User: What surface does this minibinder cover on its target, the ferric uptake regulation protein from Bacillota?

Target sequence: MLNQVYHLLKECNLRSTPQRKAILEILYNYKGHHLKAENIYGLLRTKDNNKRLGLATVYRTMELFEKIGIVSRLSMENSSARYELVMYDELMHHHLICLKCGQLEELDDRITEEFKKRILEDKGFEVADKSMKIFGYCSSCKR

Starting binder: MSRSAENFRDAIRRARAMVRRGLTPREARREIRRLAREYPDRRQALRVAFRLYQLFYQARRRRNQ

A model of the two together, with the target as the first chain:
């Protein structure tokens, strides 16, 4: 999958630098873990590579990936933003996301479809066909 | 945002839409071919969109197995 994504970026005249590939690999390998830029930076430094990648480069790369639509940004309470691949978000079931630890749990599709139906009946609002994210605190992080 | 970044973003959005609509690969290919005839200057981006659709389609099937 990642090699195909790199090829498609090149076909769109977007340079796939070693830094961009390394960051994309981390996001792919840690799917289901909404990572902060600092987490990505720390993981990059454990790789056996001869790069002098700064944290600022990670932030700039995340901005680019968000702008071109391959990652989504999750704002957190009193914490740095977290990131995940859009491919993971679009292809996963609906999710419960912990605002404190970033743990992701799958939500039953029946629950979400019932919720969408209720919104349509009550407000006439048709919820789009995309994954829903529900934010809160997991059993380990609840107050 | 550069023209290249905009083209890739549009390709991703189209691929996601085709998967969400439940298009089969045959239906998606047909739609892409029709659009490529209608908008010849976008053939490259449409080809990228179809390849992204295939990646998303295959990944979704693996998740549902």
């Amino acid at each position: 999958m990642l090699n195909q994504v790199y090829h498609l970026l090149k076909e769109c005249n977007l340079r796939s630098t070693p830094q961009r590939k390394a960051i994309l690999e981390i996001l792919y390998n840690y799917k289901g873990h909404h990572l902060k830029a600092e987490n990505i930076y720390g993981l990059l430094r454990t790789k056996d590579n001869n790069k002098r990648l700064g944290l600022a480069t990670v932030y700039r790369t995340m901005e680019l990936f968000e702008k071109i639509g391959i990652v989504s940004r999750l704002s957190m309470e009193n914490s740095s933003a977290r990131y995940e691949l859009v491919m993971y978000d679009e292809l996963m079931h609906h999710h419960l996301i912990c605002l404190k630890c970033g743990q992701l749990e799958e939500l039953d599709d029946r629950i979400t479809e019932e919720f969408k139906k209720r919104i349509l009946e009550d407000k006439g609002f048709e919820v789009a066909d995309k994954s829903m994210k529900i934010f809160g605190y997991c059993s380990s992080c609840k107050r | 945002m550069s023209r290249s970044a905009e083209n890739f973003r549009d390709a991703i959005r189209r691929a996601r839409a085709m998967v969400r609509r439940g298009l089969t690969p045959r239906e998606a290919r047909r739609e892409i071919r029709r659009l490529a005839r209608e908008y010849p200057d976008r053939r490259q981006a449409l080809r990228v969109a179809f390849r992204l659709y295939q990646l998303f389609y295959q990944a979704r099937r693996r998740r549902n197995q």

Reply: It covers a largely hydrophobic patch formed by target L8, L9, C12, L14, I68 and I70, and extends to a loop bearing V86, M87 and E90. The binder's first and third helices make most of the contacts. All structures and binding outcomes here are computed, not measured.

User: Rate the binder edits S4->L/Q44->N/L52->F: do they help, hurt or make no difference?

Reply: They are predicted to hurt badly. Binder S4 hydrogen-bonds to the backbone of target C12, which a leucine side chain cannot do. Binder L52 rests on target L8, where phenylalanine may be too bulky, while Q44 only grazes target E11. The variant has no reliable pose, so these reasons are inferences.

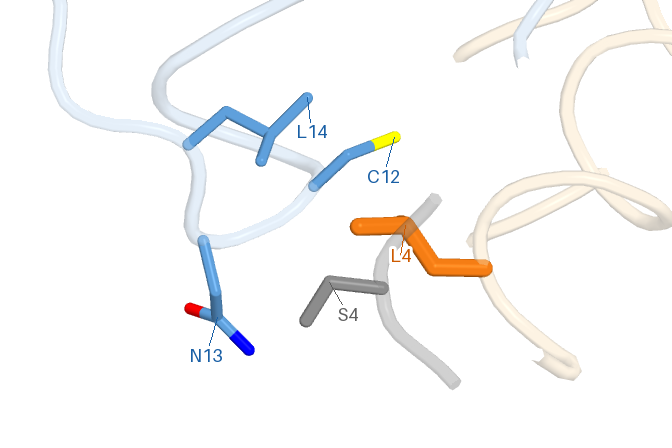
S4->L beside target C12, N13 and L14, with the old side chain gray, the new one orange and target residues blue. The close-ups each come from a single predicted structure, whose polar contacts are dashed; the discussion ignores those that don't recur across predictions.

User: How does A5->P/R20->V/F56->N alter recognition of the target?

Reply: Predicted recognition worsens sharply, and the binder's placement becomes uncertain. Asparagine is a small, polar substitute for binder F56, which lies against target M87 and L91. Valine cannot make binder R20's hydrogen bond to the target D129 backbone, and proline may disturb the start of the first helix.

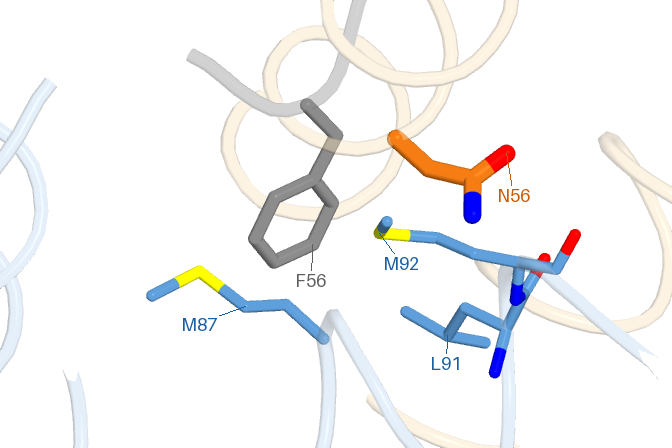
F56->N with target M87, L91 and M92.

User: Should I expect F8->V/Q44->E/L52->R to boost binding?

Reply: No, expect a steep decline, with no dependable pose. Binder F8 touches target L8, L9, C12, L14, I68 and I70, and valine probably leaves much of that space empty. Arginine also brings a charge to the binder position facing target L8, and glutamate could repel target E11.

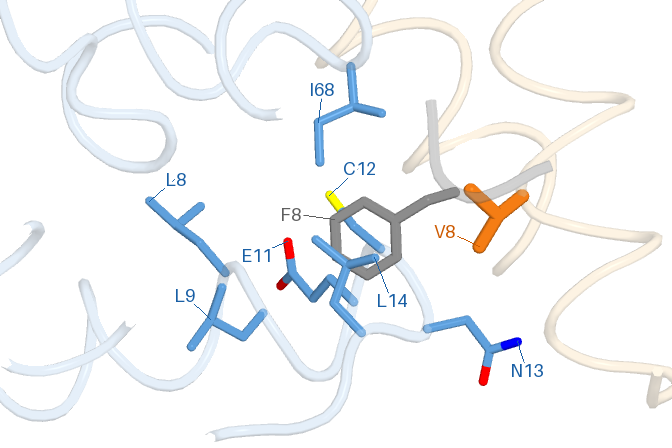
F8->V with target L8, L9, C12, L14 and I68.

User: Is R47->S/L55->F/F56->M a neutral change for binding?

Reply: No, it is predicted to be detrimental. Binder R47 has no steady contact to lose, but L55 leans on target Q4, and F56 on target M87 and L91. Both replacements there stay hydrophobic, so shape may matter, though the new pose is too uncertain to tell.

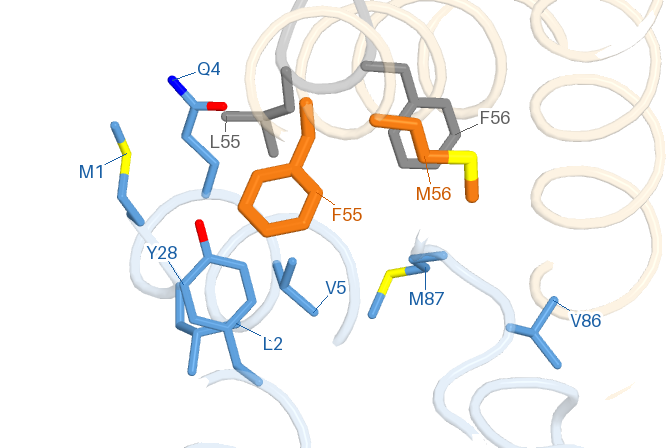
L55->F/F56->M with target Q4, V5, V86 and M87.

User: Give a verdict on A5->G/I12->A/R16->V: tighter, looser or the same?

Reply: Looser, by prediction, and without a settled pose. Binder I12 covers target G69 and I70, while binder R16 touches target V86 and forms a salt bridge with E90. Shortening both plausibly costs packing and a polar contact, and glycine may make the helix less stable.

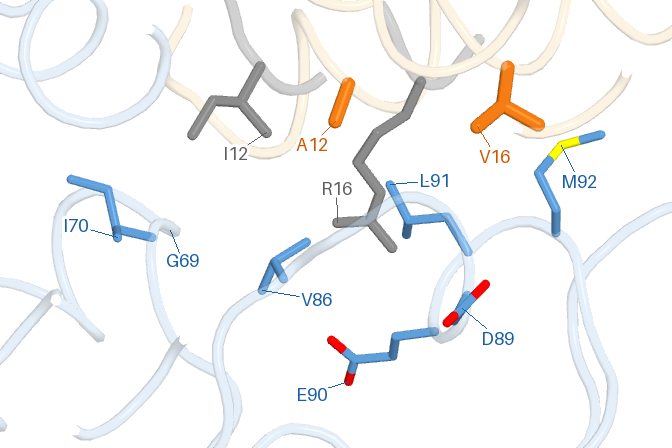
R16->V/I12->A with target G69, I70, V86 and E90.

User: Is R9->A/R16->A/L52->I an upgrade over the reference, the best design so far?

Reply: No, it is a predicted downgrade, with no trustworthy pose. Alanines probably fall short of target I68, which binder R9 touches, and of V86 and E90, which binder R16 reaches. Isoleucine branches closer to the backbone than leucine and may fit target L8 differently.

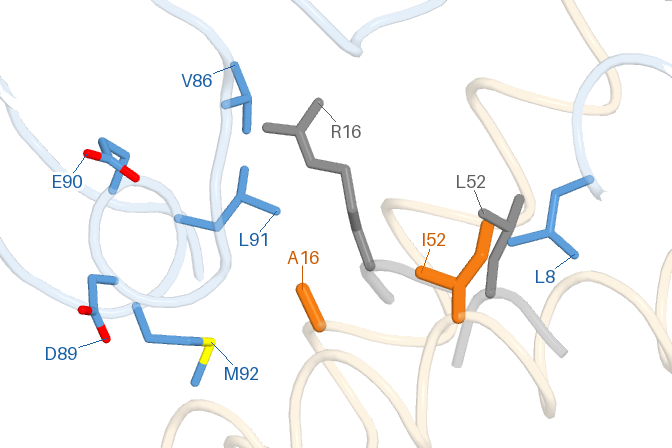
R16->A/L52->I with target L8, V86 and E90.

User: How would you rate S4->F/R20->H/A59->M?

Reply: It is predicted to hurt. Phenylalanine lacks the hydroxyl that binder S4 offers target C12, and histidine has less reach toward target D129 than binder R20. Binder A59 only brushes target M1, and without a clear pose the methionine's effect is unknown.

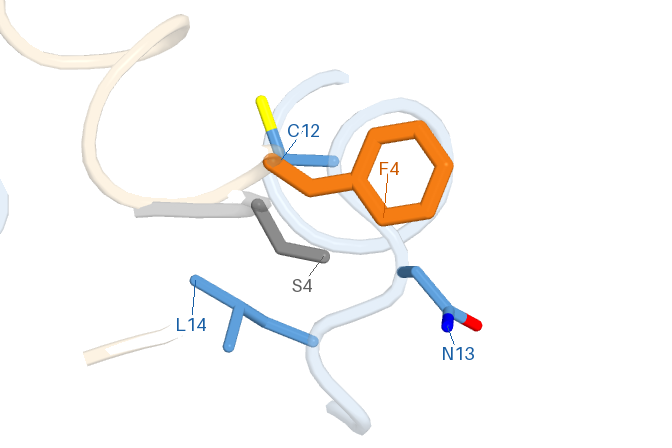
S4->F beside target C12, N13 and L14.

User: What does S4->W/R9->F/R63->M do to recognition?

Reply: Predicted recognition gets much worse, with no convincing placement. Large rings replace binder S4, next to target C12, N13 and L14, and binder R9, against target I68, so crowding is possible. Methionine also cannot keep binder R63's salt bridge to target E106.

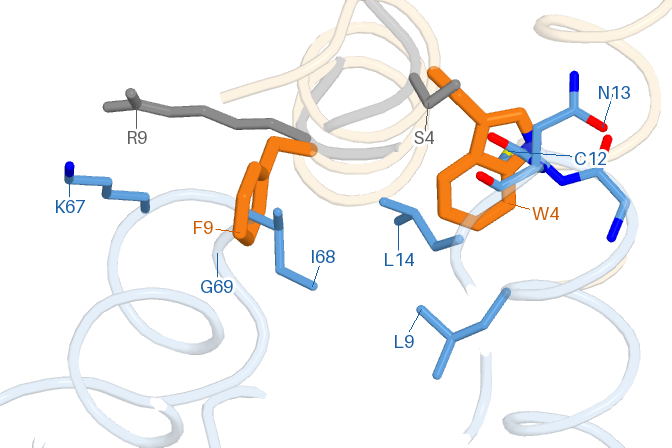
S4->W/R9->F laid onto the reference pose, with target C12, N13, L14 and I68.

User: Is a boost likely from S4->N/L55->H/F56->L?

Reply: No, a large decline is predicted, and the pose is unresolved. Asparagine can hydrogen-bond but is larger than serine, so size may matter beside target C12. The other edits put a polar ring by target Q4 and shrink the surface offered to target M87 and L91.

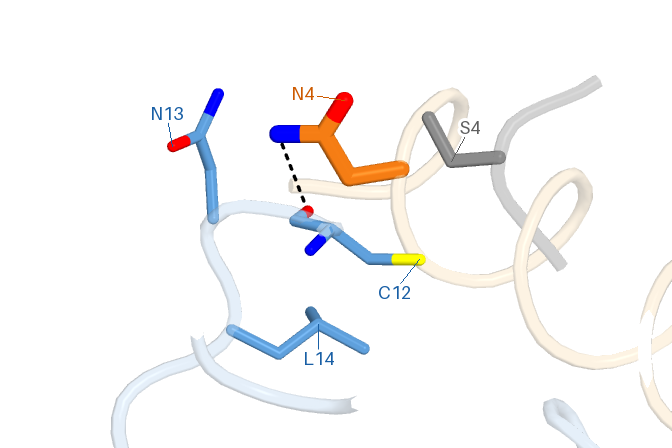
S4->N beside target C12, N13 and L14.

User: Is M1->D/A5->W/V48->N neutral as far as binding goes?

Reply: No, the prediction is unfavorable and gives no firm pose. Binder V48 sits on target L8 and C12, a greasy spot that probably suits asparagine poorly. Tryptophan adds bulk where binder A5 skims target L14 and I68. Aspartate might pair with target K67, which binder M1 touches, but any benefit is hidden.

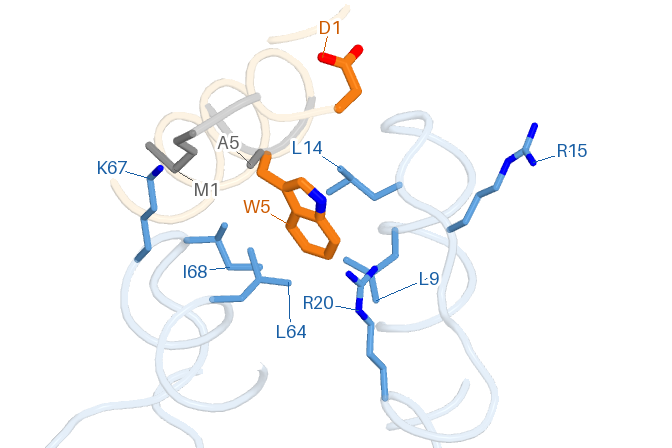
A5->W/M1->D with target L14, L64, K67 and I68.

User: Tighter, looser or the same with F8->W/I12->V/L52->V?

Reply: Much looser, according to the prediction. Tryptophan enlarges the binder's ring in the hydrophobic patch, while the valines trim the side chains facing target G69, I70 and L8. With no reliable pose, the loss cannot be assigned to any one edit.

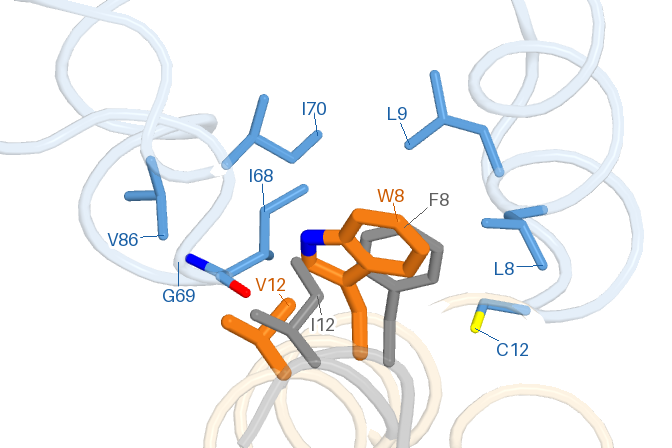
F8->W/I12->V with target L8, L9, C12, I68, G69 and I70.

User: Does F8->E/R9->A/R20->E improve on the reference?

Reply: No, it is a large predicted downgrade, with no credible placement. Replacing binder F8 with glutamate puts a charge among target leucines and isoleucines, where burying it should be costly. Alanine offers target I68 less surface, and the second glutamate may repel target D129.

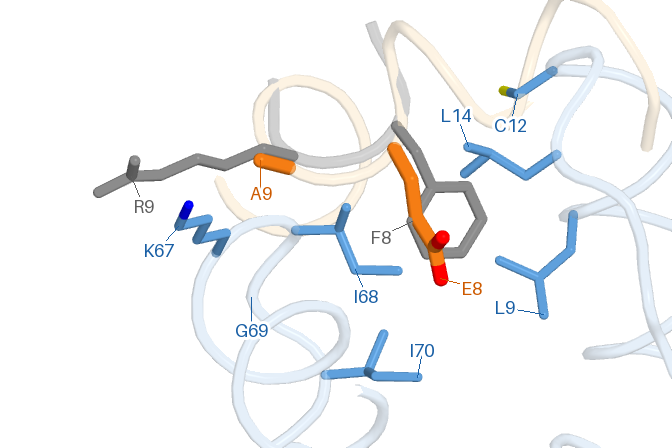
F8->E/R9->A laid onto the reference pose, with target L9, C12, L14, I68 and I70.

User: Rate S4->G/A5->E/F8->W.

Reply: It is predicted to help greatly, and all three edits enter the reference. Binder W8 keeps the phenylalanine's hydrophobic partners and adds a hydrogen bond to the target I68 backbone, something its ring NH allows. Binder E5 forms a salt bridge with target K67 and rests on I68. Binder G4 gives up serine's hydrogen bond and hardly touches the target, so that bond is dispensable here. Elsewhere, binder R16 gains a salt bridge to target D89, and binder I12 loses touch with target I70.

The same tryptophan appears in round 11 with the opposite outcome, so its companions matter. The valines may be the trouble there, or glycine may make room here.

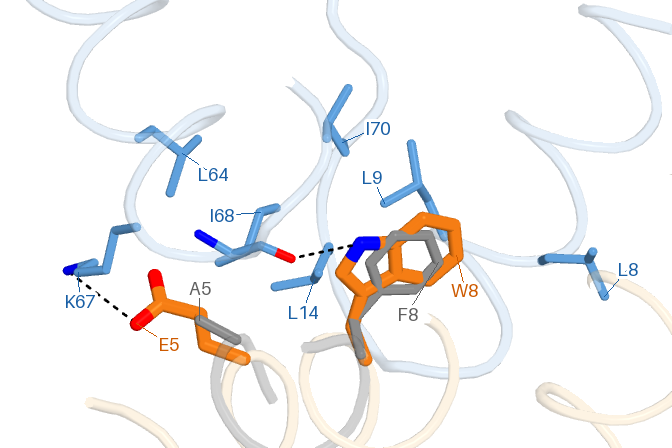
F8->W/A5->E with target L8, L9, L14, K67, I68 and I70.

User: How does E5->L/A59->I/R63->W change recognition?

Reply: Predicted recognition worsens greatly. Binder L5 touches target L14 and I68, but the salt bridge to K67 disappears, as does binder M1's contact with that lysine. Binder I59 gains target M1, M87 and L91, and binder position 63 moves from target M92 to K31. Binder R47 also pairs with target E11, and binder L55 reaches target M1. These gains do not explain the decline. Losing the hold on target K67 might, though no variant isolates it.

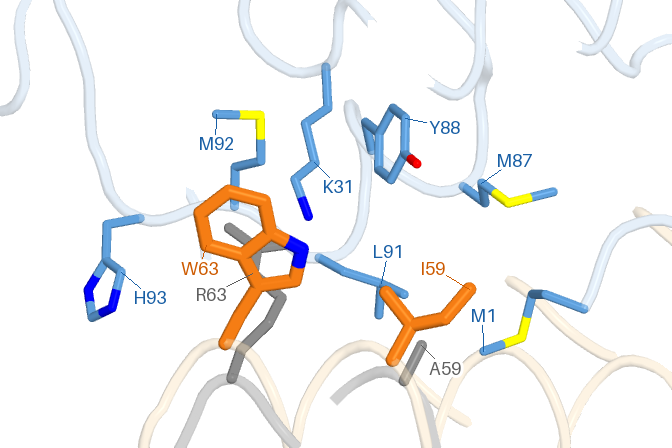
R63->W/A59->I with target M1, K31, M87, L91 and M92.

User: Should I expect a boost from N7->D/I12->L/R16->Q?

Reply: Yes, a boost is predicted, and these edits join the reference. Binder L12 keeps target G69 and adds M87. Binder Q16 trades arginine's salt bridges with target D89 and E90 for hydrogen bonds to the backbone of V86 and M87. Binder D7, like the asparagine, only grazes target C12. Binder F56 gains target Y88, while binder R20 loses a salt bridge to target E90. A closer fit to this loop may outweigh the lost charge pairs, but the three edits share the credit.

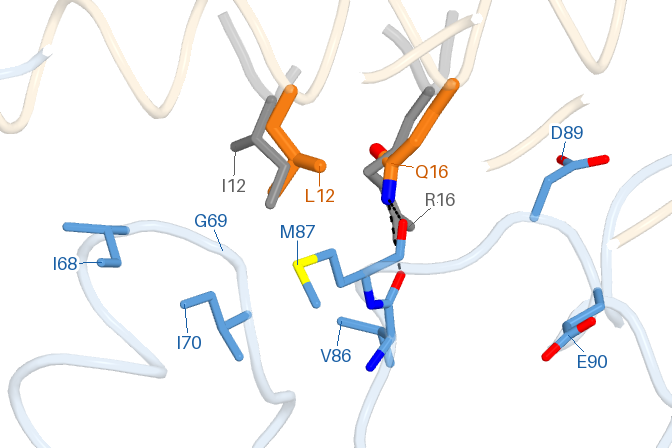
R16->Q/I12->L with target G69, V86, M87, D89 and E90.

User: Is E5->P/L52->Q/L55->F a neutral change?

Reply: No, it is predicted to be very detrimental, leaving no dependable pose. Proline cannot keep binder E5's salt bridge to target K67. Glutamine puts a polar group against target L8, and phenylalanine adds bulk by target Q4. Any of these could contribute.

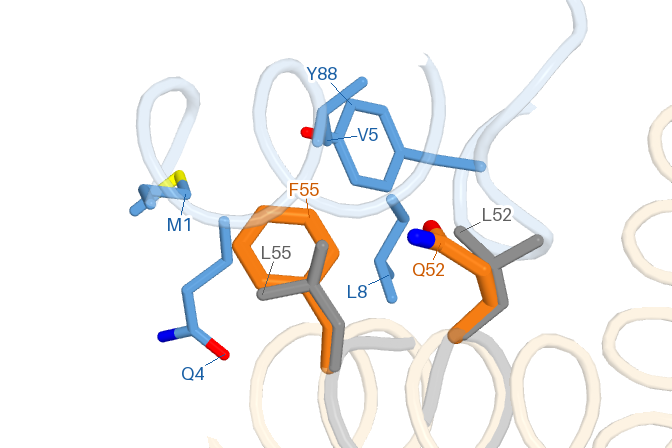
L55->F/L52->Q laid onto the reference pose, with target Q4, V5, L8 and Y88.

User: Which design comes out best?

Reply: The round 15 design, which carries S4->G/A5->E/N7->D/F8->W/I12->L/R16->Q. It has a confidently modelled interface and is predicted to bind far better than the start.

Final binder: MSRGEEDWRDALRRAQAMVRRGLTPREARREIRRLAREYPDRRQALRVAFRLYQLFYQARRRRNQ

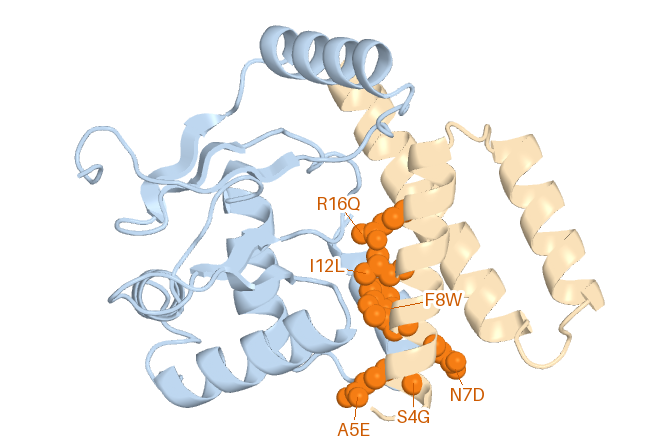
The whole final complex, with the target pale blue, the binder pale orange and side chains that differ from the start as orange spheres.

User: What does this target want from a binder?

Reply: The predictions favor a large aromatic at binder position 8, with tryptophan both covering the hydrophobic patch and bonding to the target I68 backbone. Around it they favor a small residue at binder 4, glutamate at 5 for target K67, leucine at 12 for target G69 and M87, and glutamine at 16 for the target V86 and M87 backbone.

On the binder's third helix, they favor keeping V48 and L52 against target L8, L55 against Q4, and F56 against M87 and Y88. Binder R47 and R60 add salt bridges to target E11 and D89.

They disfavor designs with larger residues at binder 4, proline at 5, small or charged residues at 8, shorter ones at 12, or polar ones at 48, 52 and 56. Every edit comes with others, so these preferences are inferred from combinations.